# Mutating a minibinder against a NADAR family protein

A tyrosine sits on one helix of our target, a NADAR family protein from Azospirillum sp. Sh1, offering a binder both an aromatic ring and a hydroxyl group. The site around it spans several helices and a loop near the end of the chain.

Target sequence: MEPGMVIDTFSGRYRFLSNFAPSPIVAVGIRFPTVEHAFQALKSTSRSDWEKIAMLPTPGLAKRAGRGLALRSNWSEVRVAVMTTLVLLKFCTHVDLQRRLVATAPATLIEGNTWGDRFWGVCGGVGENNLGKILMYARDLAAAGCLPHTAMPQ

The starting minibinder, 68 residues long: MKNPIKKIVQELIIESLIAILSKDKKELKKYKKKLKKKFDEFSKKYKKKKDAKKKIKIIKKLFKLFFR

Computed backbone of the complex, before any changes:
């Protein structure tokens, strides 16, 4: 990978970096098909909401369902930590994805988008890129031999 | 798991999620304190191992993200 390279579109060979990519994880005793499913579900304190969202067939449906949830009272305080733990779980669970993540070094990872998300990503050159920062941290952990491998029960 | 660094990271990930999902602010604060103590005790033991400084530094960032 070239020094100074930027990966700012999570598509094609880089689709696996997206929260929408198929990457089953177990959180709170529930199997979620993608990080997006888990993230949207955990906005709620209701196990019933978690189970319903986990069964949705697409991450797009999970995202829409998340808009209708009654949020945890502390959601704004914890949402970055929730995303961090879920992304780490994804790469702990899927060894092949962990290797691919390390192979993106030293490129800067940016979640580029066209729908105005400037908290998790970058839109129109502006944004905090919190997902990209989390992915680069997960990459640093993996490259240092610090990220465990966790089996996924089927 | 035989690798102690991977073991503590796995524990930190799982326990951080449990702490994040606690019902109130006081419990979250208490759990963050317990996690910090656990990591500090591990760090003191582990720092005598080869390559410890770099690994401990990277793992410590997890707590900084947790406290944002």
């Amino acid at each position: 990978m070239e020094p100074g390279m930027v990966i700012d579109t999570f598509s094609g060979r880089y689709r696996f970096l997206s929260n929408f990519a198929p990457s089953p994880i177990v959180a709170v005793g529930i199997r979620f098909p993608t990080v997006e499913h888990a993230f949207q579900a955990l906005k709620s304190t209701s196990r019933s909401d978690w189970e319903k969202i986990a069964m949705l067939p697409t991450p797009g449906l999970a995202k829409r369902a998340g808009r209708g949830l009654a949020l945890r009272s502390n959601w704004s305080e914890v949402r970055v930590a929730v995303m961090t733990t879920l992304v780490l779980l994804k790469f702990c669970t899927h060894v092949d994805l962990q290797r691919r993540l390390v192979a993106t070094a030293p490129a800067t990872l940016i979640e580029g988008n066209t729908w105005g998300d400037r908290f998790w990503g970058v839109c129109g050159g502006v944004g905090e890129n919190n997902l990209g920062k989390i992915l680069m941290y997960a990459r640093d952990l993996a490259a240092a031999g610090c990220l465990p491998h966790t089996a996924m029960p089927q | 798991m035989k690798n102690p660094i991977k073991k503590i990271v796995q524990e930190l990930i799982i326990e951080s999620l449990i702490a994040i999902l606690s019902k109130d602010k006081k419990e979250l604060k208490k759990y963050k304190k317990k996690l910090k103590k656990k990591f500090d005790e591990f760090s003191k033991k582990y720092k005598k191992k080869k390559d410890a400084k770099k690994k401990i530094k990277i793992i410590k960032k997890l707590f900084k993200l947790f406290f944002r």

The binder's third helix lies against that tyrosine, Tyr137, while its first helix reaches from the target's Pro148 to the target's Leu42. All structures and binding changes here are computed, and none has been checked by measurement. Every mutation is in the binder, and each mutant is compared with the baseline, the best design so far.

## Ile5His

Q: What is the net effect on binding of Ile5His?

A: No net effect is predicted, so the baseline stays. Histidine rests against the target's Cys146, as isoleucine does. Neighboring binder residues gain contacts with that loop, while others elsewhere lose theirs, including Lys25's salt bridge to the target's Glu77.

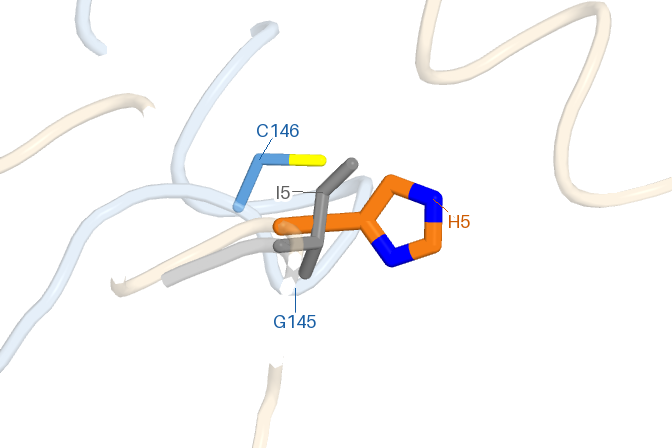
Ile5His beside the target's Gly145 and Cys146, with the old side chain gray, the new one orange and target residues blue. Only one of the repeated predictions is pictured each time, with dashes for its possible hydrogen bonds; the discussion ignores those that don't recur across predictions.

## Gln10Asn/Lys61Val

Q: True or false: Gln10Asn/Lys61Val binds less well than the baseline?

A: False; it is predicted to bind about as well, and is not kept. The shorter asparagine still touches the target's Pro148 and hydrogen-bonds to its Thr150. On the third helix, valine takes over lysine's contact with the target's Tyr137.

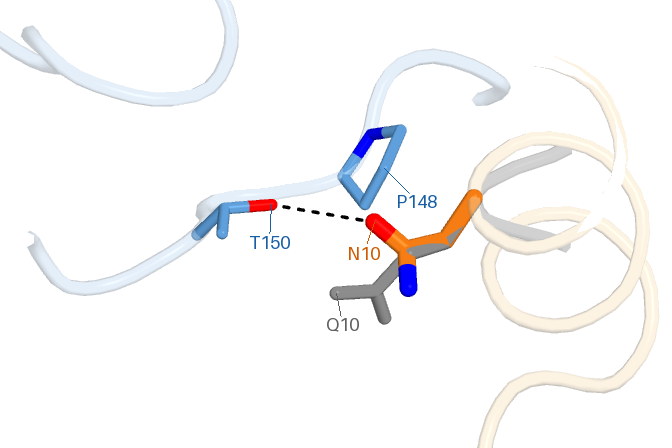
Gln10Asn with the target's Pro148 and Thr150.

## Met1Phe/Arg68Glu

Q: How does Met1Phe/Arg68Glu rate as a change to binding?

A: Most likely neutral, by prediction, so the baseline stands. At the binder's two ends, phenylalanine gives up methionine's contact with the target's Pro148, and glutamate loses arginine's faint brush with the target's Glu77. Neither contact seems to count for much.

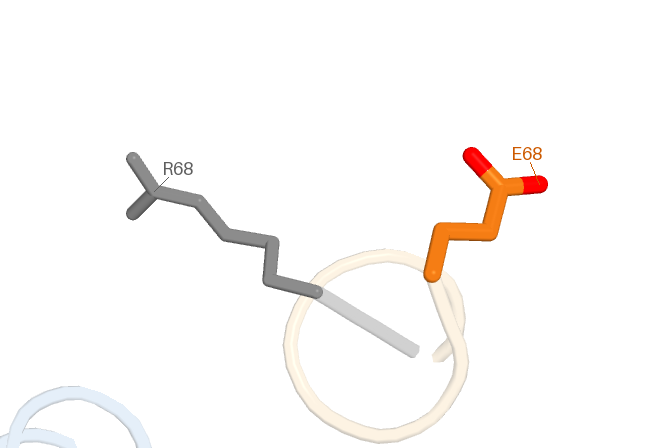
Arg68Glu, with the old binder overlaid on the new pose and no target residue near enough to draw.

## Leu65Gln

Q: What does Leu65Gln do to binding overall?

A: The computed effect is about nil, and leucine stays. This third-helix position trades a nonpolar contact with the target's Tyr137 for packing and a hydrogen bond with its Thr84, apparently an even exchange.

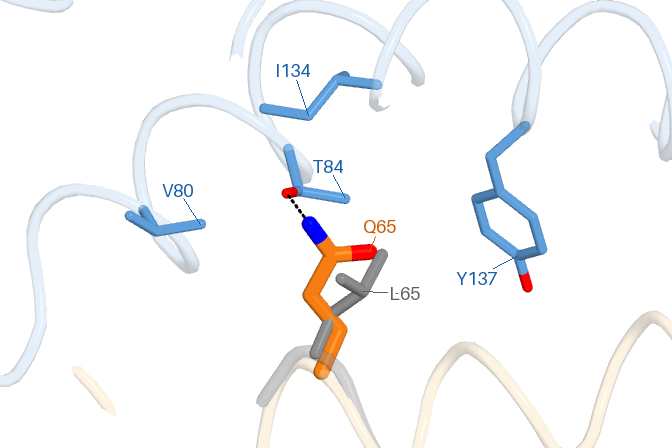
Leu65Gln among the target's Val80, Thr84, Ile134 and Tyr137.

## Leu21Ile/Lys25Tyr

Q: True or false: with Leu21Ile/Lys25Tyr, the binder no longer holds the target as well?

A: True, predicted binding falls, and the mutant is dropped. Leu21 nestles against the target's Leu42 and Arg72, whereas isoleucine, branched closer to the backbone, meets its Val28 and Trp50. On the second helix, tyrosine touches the target's Glu77 but cannot form lysine's salt bridge. Other mutants lose that bridge harmlessly, which casts suspicion on position 21 without isolating it.

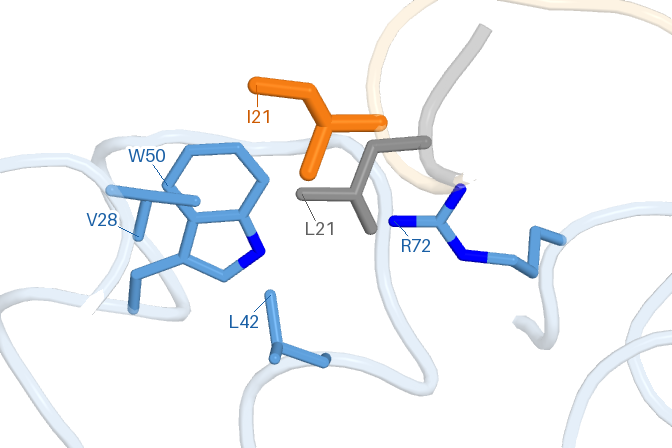
Leu21Ile with the target's Val28, Leu42, Trp50 and Arg72.

## Gln10Val/Arg68Asn

Q: How would you rate Gln10Val/Arg68Asn?

A: Probably neutral for modelled binding, so neither mutation is kept. Valine stays against the target's Pro148 and swaps the hydrogen bond to its Thr150 for a nonpolar contact with its Met152, which may compensate. Asn68 has no lasting contact with the target.

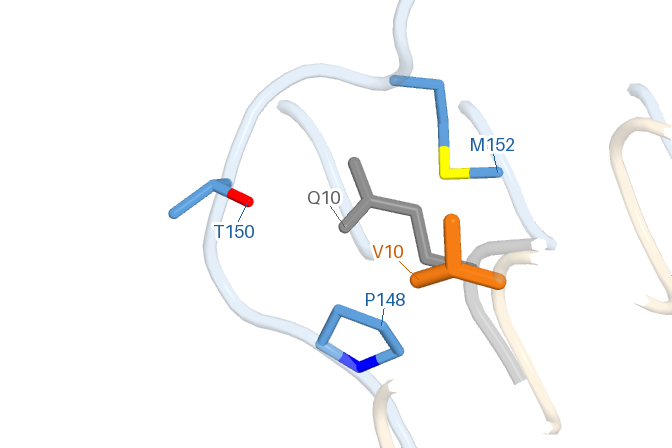
Gln10Val with the target's Pro148, Thr150 and Met152.

## Lys6Gln/Ile58Leu

Q: What is the net effect of Lys6Gln/Ile58Leu?

A: None is predicted, and the baseline holds. Lys6 lies along the target's Leu147 and Pro148, and glutamine adds hydrogen bonds to the target's His149 and the backbone of its Gly145 and Leu147. Leu58 keeps isoleucine's contacts and also reaches the target's Asp140. The binder's Gln10 lets go of the loop, however, perhaps offsetting these gains.

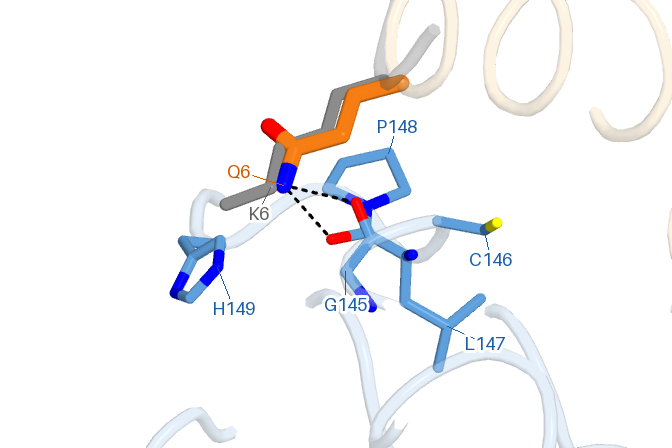
Lys6Gln along the target's Gly145, Cys146, Leu147, Pro148 and His149.

## Leu65Met/Arg68Ala

Q: True or false: Leu65Met/Arg68Ala weakens binding?

A: False; expected binding is about the same, leaving the baseline in place. Flexible methionine preserves leucine's contact with the target's Tyr137 and extends to its Thr84. Alanine loses arginine's glancing touch on the target's Glu77.

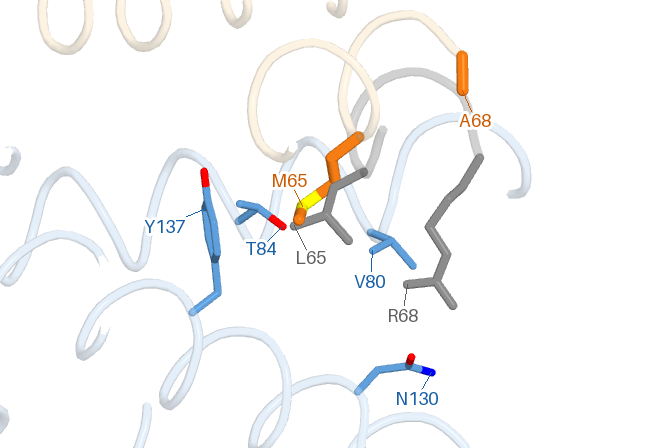
Leu65Met/Arg68Ala with the target's Val80, Thr84, Asn130 and Tyr137.

## Ile5Phe/Lys6Tyr

Q: How does Ile5Phe/Lys6Tyr rate?

A: Most likely neutral in the prediction, and it is set aside. Phenylalanine keeps the contact with the target's Cys146, and tyrosine covers more of that loop than lysine does, from Gly145 to Pro148. Again the binder's Gln10 disengages, so the rings may simply redistribute contact.

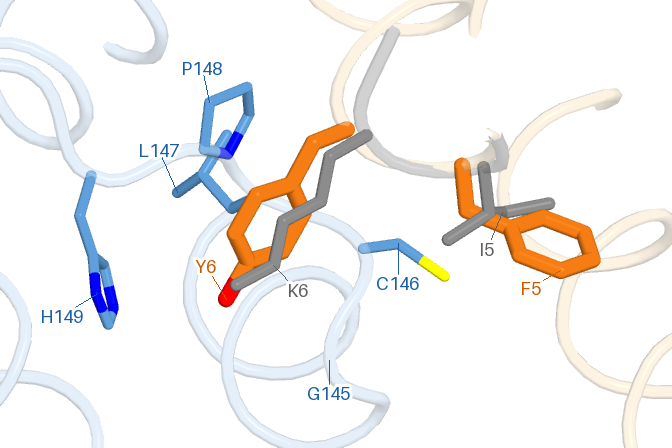
Ile5Phe/Lys6Tyr beside the target's loop from Gly145 to His149.

## Arg68His

Q: On balance, what does Arg68His do to binding?

A: Nothing appreciable is predicted, so arginine stays. Histidine makes no stable contact where arginine grazes the target's Glu77. The binder's Lys25 also loses its salt bridge to that glutamate, suggesting that the pairing contributes little.

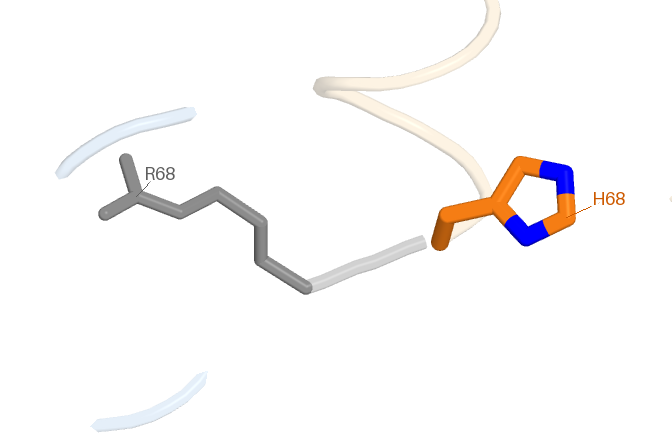
Arg68His, with the old binder superimposed on the new pose and no target residue close enough to show.

## Lys61His

Q: True or false: Lys61His binds less well than the baseline?

A: False; computed binding is level, and the baseline is unchanged. Histidine leans on the target's Tyr137 as lysine does, and no other contacts shift. With valine also tolerated, this position seems undemanding.

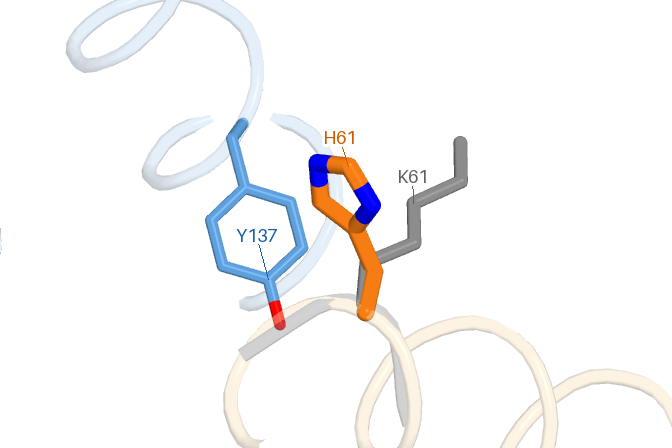
Lys61His against the target's Tyr137.

## Gln10Leu/Ile20Leu

Q: How would you rate Gln10Leu/Ile20Leu?

A: Most likely beneficial: predicted binding improves, and this mutant becomes the baseline. Leu10 keeps the contact with the target's Pro148 and replaces the hydrogen bond to its Thr150 with packing. Farther along the first helix, Leu20 retains isoleucine's contacts with the target's Val78 and Ala81 and adds its Val82. Leucine's shape may fit that hydrophobic patch better, but neither mutation is tested alone, so the credit belongs to the pair.

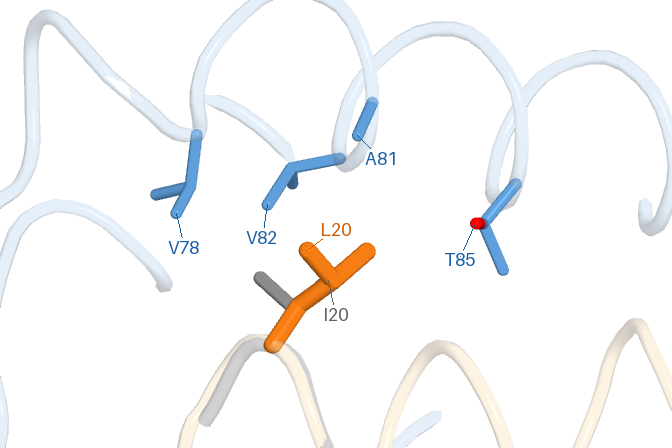
Ile20Leu with the target's Val78, Ala81, Val82 and Thr85.

## Leu17Val/Arg68Gln

Q: What is the net effect of adding Leu17Val/Arg68Gln to this baseline?

A: A net loss in predicted binding, so it is discarded. On the first helix, valine still touches the target's Thr85, but with less bulk than leucine. Position 68 has no steady partner before or after and has tolerated other replacements, making the smaller residue 17 the likelier cause.

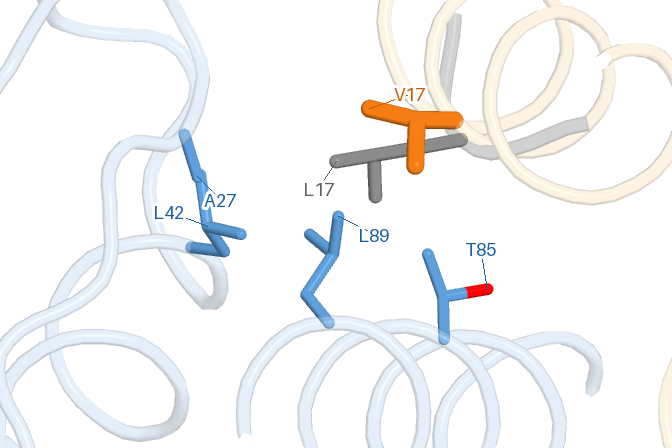
Leu17Val among the target's Ala27, Leu42, Thr85 and Leu89.

## Leu17Ala

Q: True or false: with Leu17Ala, the binder no longer matches the baseline's binding?

A: True, it is predicted to bind far less well, and leucine stays. Alanine still meets the target's Thr85, but the binder's Leu21, one turn away, loses contact with the target's Leu42. The decline from leucine through valine to alanine suggests that this spot needs hydrophobic volume.

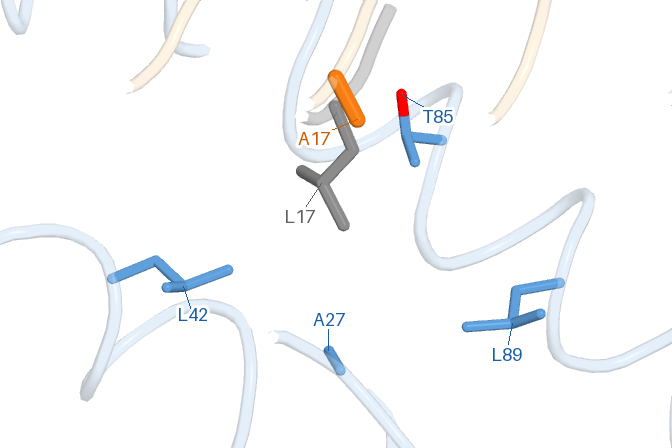
Leu17Ala among the target's Ala27, Leu42, Thr85 and Leu89.

## Leu21Phe/Lys25Arg

Q: How does Leu21Phe/Lys25Arg rate?

A: Most likely harmful, with a large predicted loss, and it is not kept. Phenylalanine abandons leucine's contacts with the target's Leu42 and Arg72 for its Val28 and Trp50, just as isoleucine does. Along the same helix, the binder's Val9, Leu10 and Ile13 all lose packing. Arg25 forms a salt bridge to the target's Glu77, which Lys25 lacks in this baseline. A misfit at position 21 plausibly disturbs the first helix, though the mutations are not tested separately.

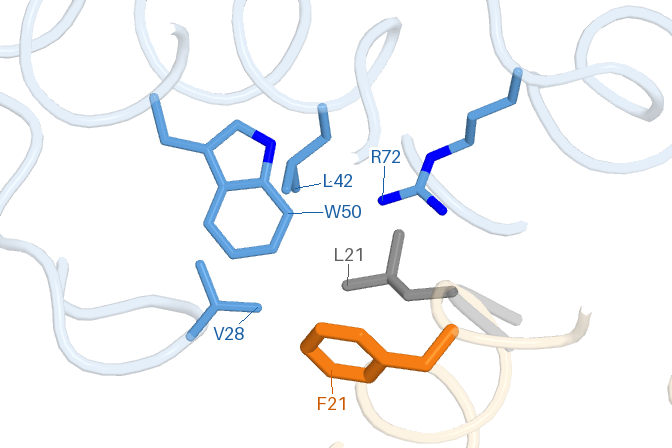
Leu21Phe with the target's Val28, Leu42, Trp50 and Arg72.

## Leu65Glu

Q: What is the net effect on binding of Leu65Glu?

A: A net gain is predicted, making this the new baseline. Glutamate gives up leucine's contact with the target's Tyr137 and finds no steady partner, so its own contacts do not explain the result. Nearby, the binder's Phe66 moves from the target's Ala81 and Thr85 to its Lys133 and Ile134, and the binder's Ile59 gains a backbone hydrogen bond to the target's Tyr137. The benefit may come from this rearrangement, which neither glutamine nor methionine produces.

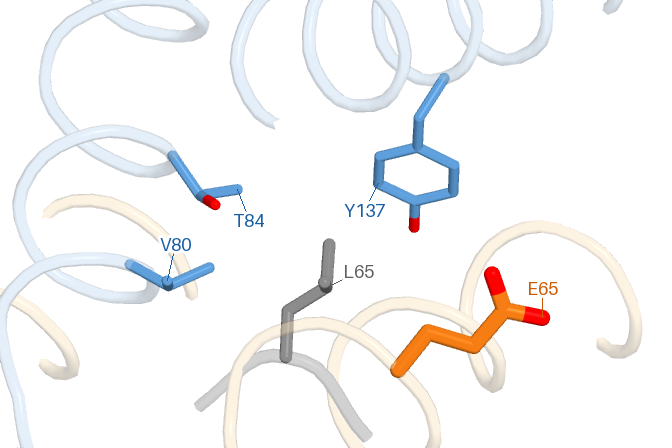
Leu65Glu with the target's Val80, Thr84 and Tyr137.

## Gln10Leu/Ile20Leu/Leu65Glu

The best design carries these three mutations. It is predicted to bind far better than the starting design, and its interface is modelled with confidence.

Final sequence: MKNPIKKIVLELIIESLIALLSKDKKELKKYKKKLKKKFDEFSKKYKKKKDAKKKIKIIKKLFKEFFR

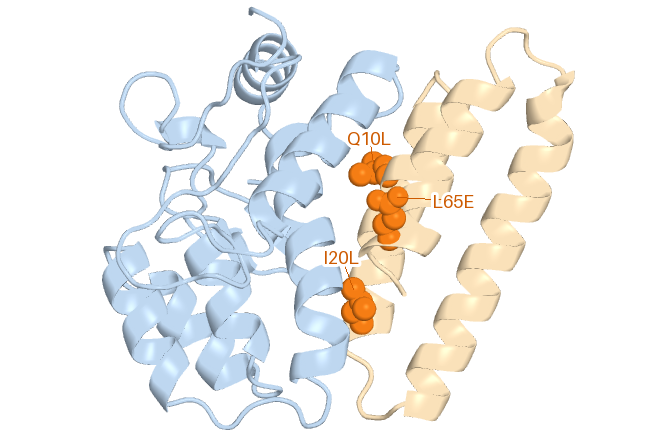
The final complex, with the target pale blue, the binder pale orange and the side chains changed by Gln10Leu/Ile20Leu/Leu65Glu as orange spheres.

## What this target wants

The predictions favor a leucine-rich face on the binder's first helix. Leu17, against the target's Thr85, has the clearest support. Leu21 appears suited to the target's Leu42 and Arg72. Leu10, on the target's Pro148 and Thr150, and Leu20, on its Val78, Ala81 and Val82, are favored as a pair.

On the third helix, the binder's Ile58, Ile59 and Leu62 offer backbone hydrogen bonds to the target's Tyr137, with the binder's Phe66 packed alongside. Glutamate is preferred at position 65, apparently for an indirect reason.

The changes to avoid are smaller side chains at binder position 17 and, less certainly, isoleucine or phenylalanine at 21. Binder positions 1, 5, 6, 61 and 68 tolerate the replacements tried, and extra contacts from position 6 to the target's loop bring no predicted gain in binding.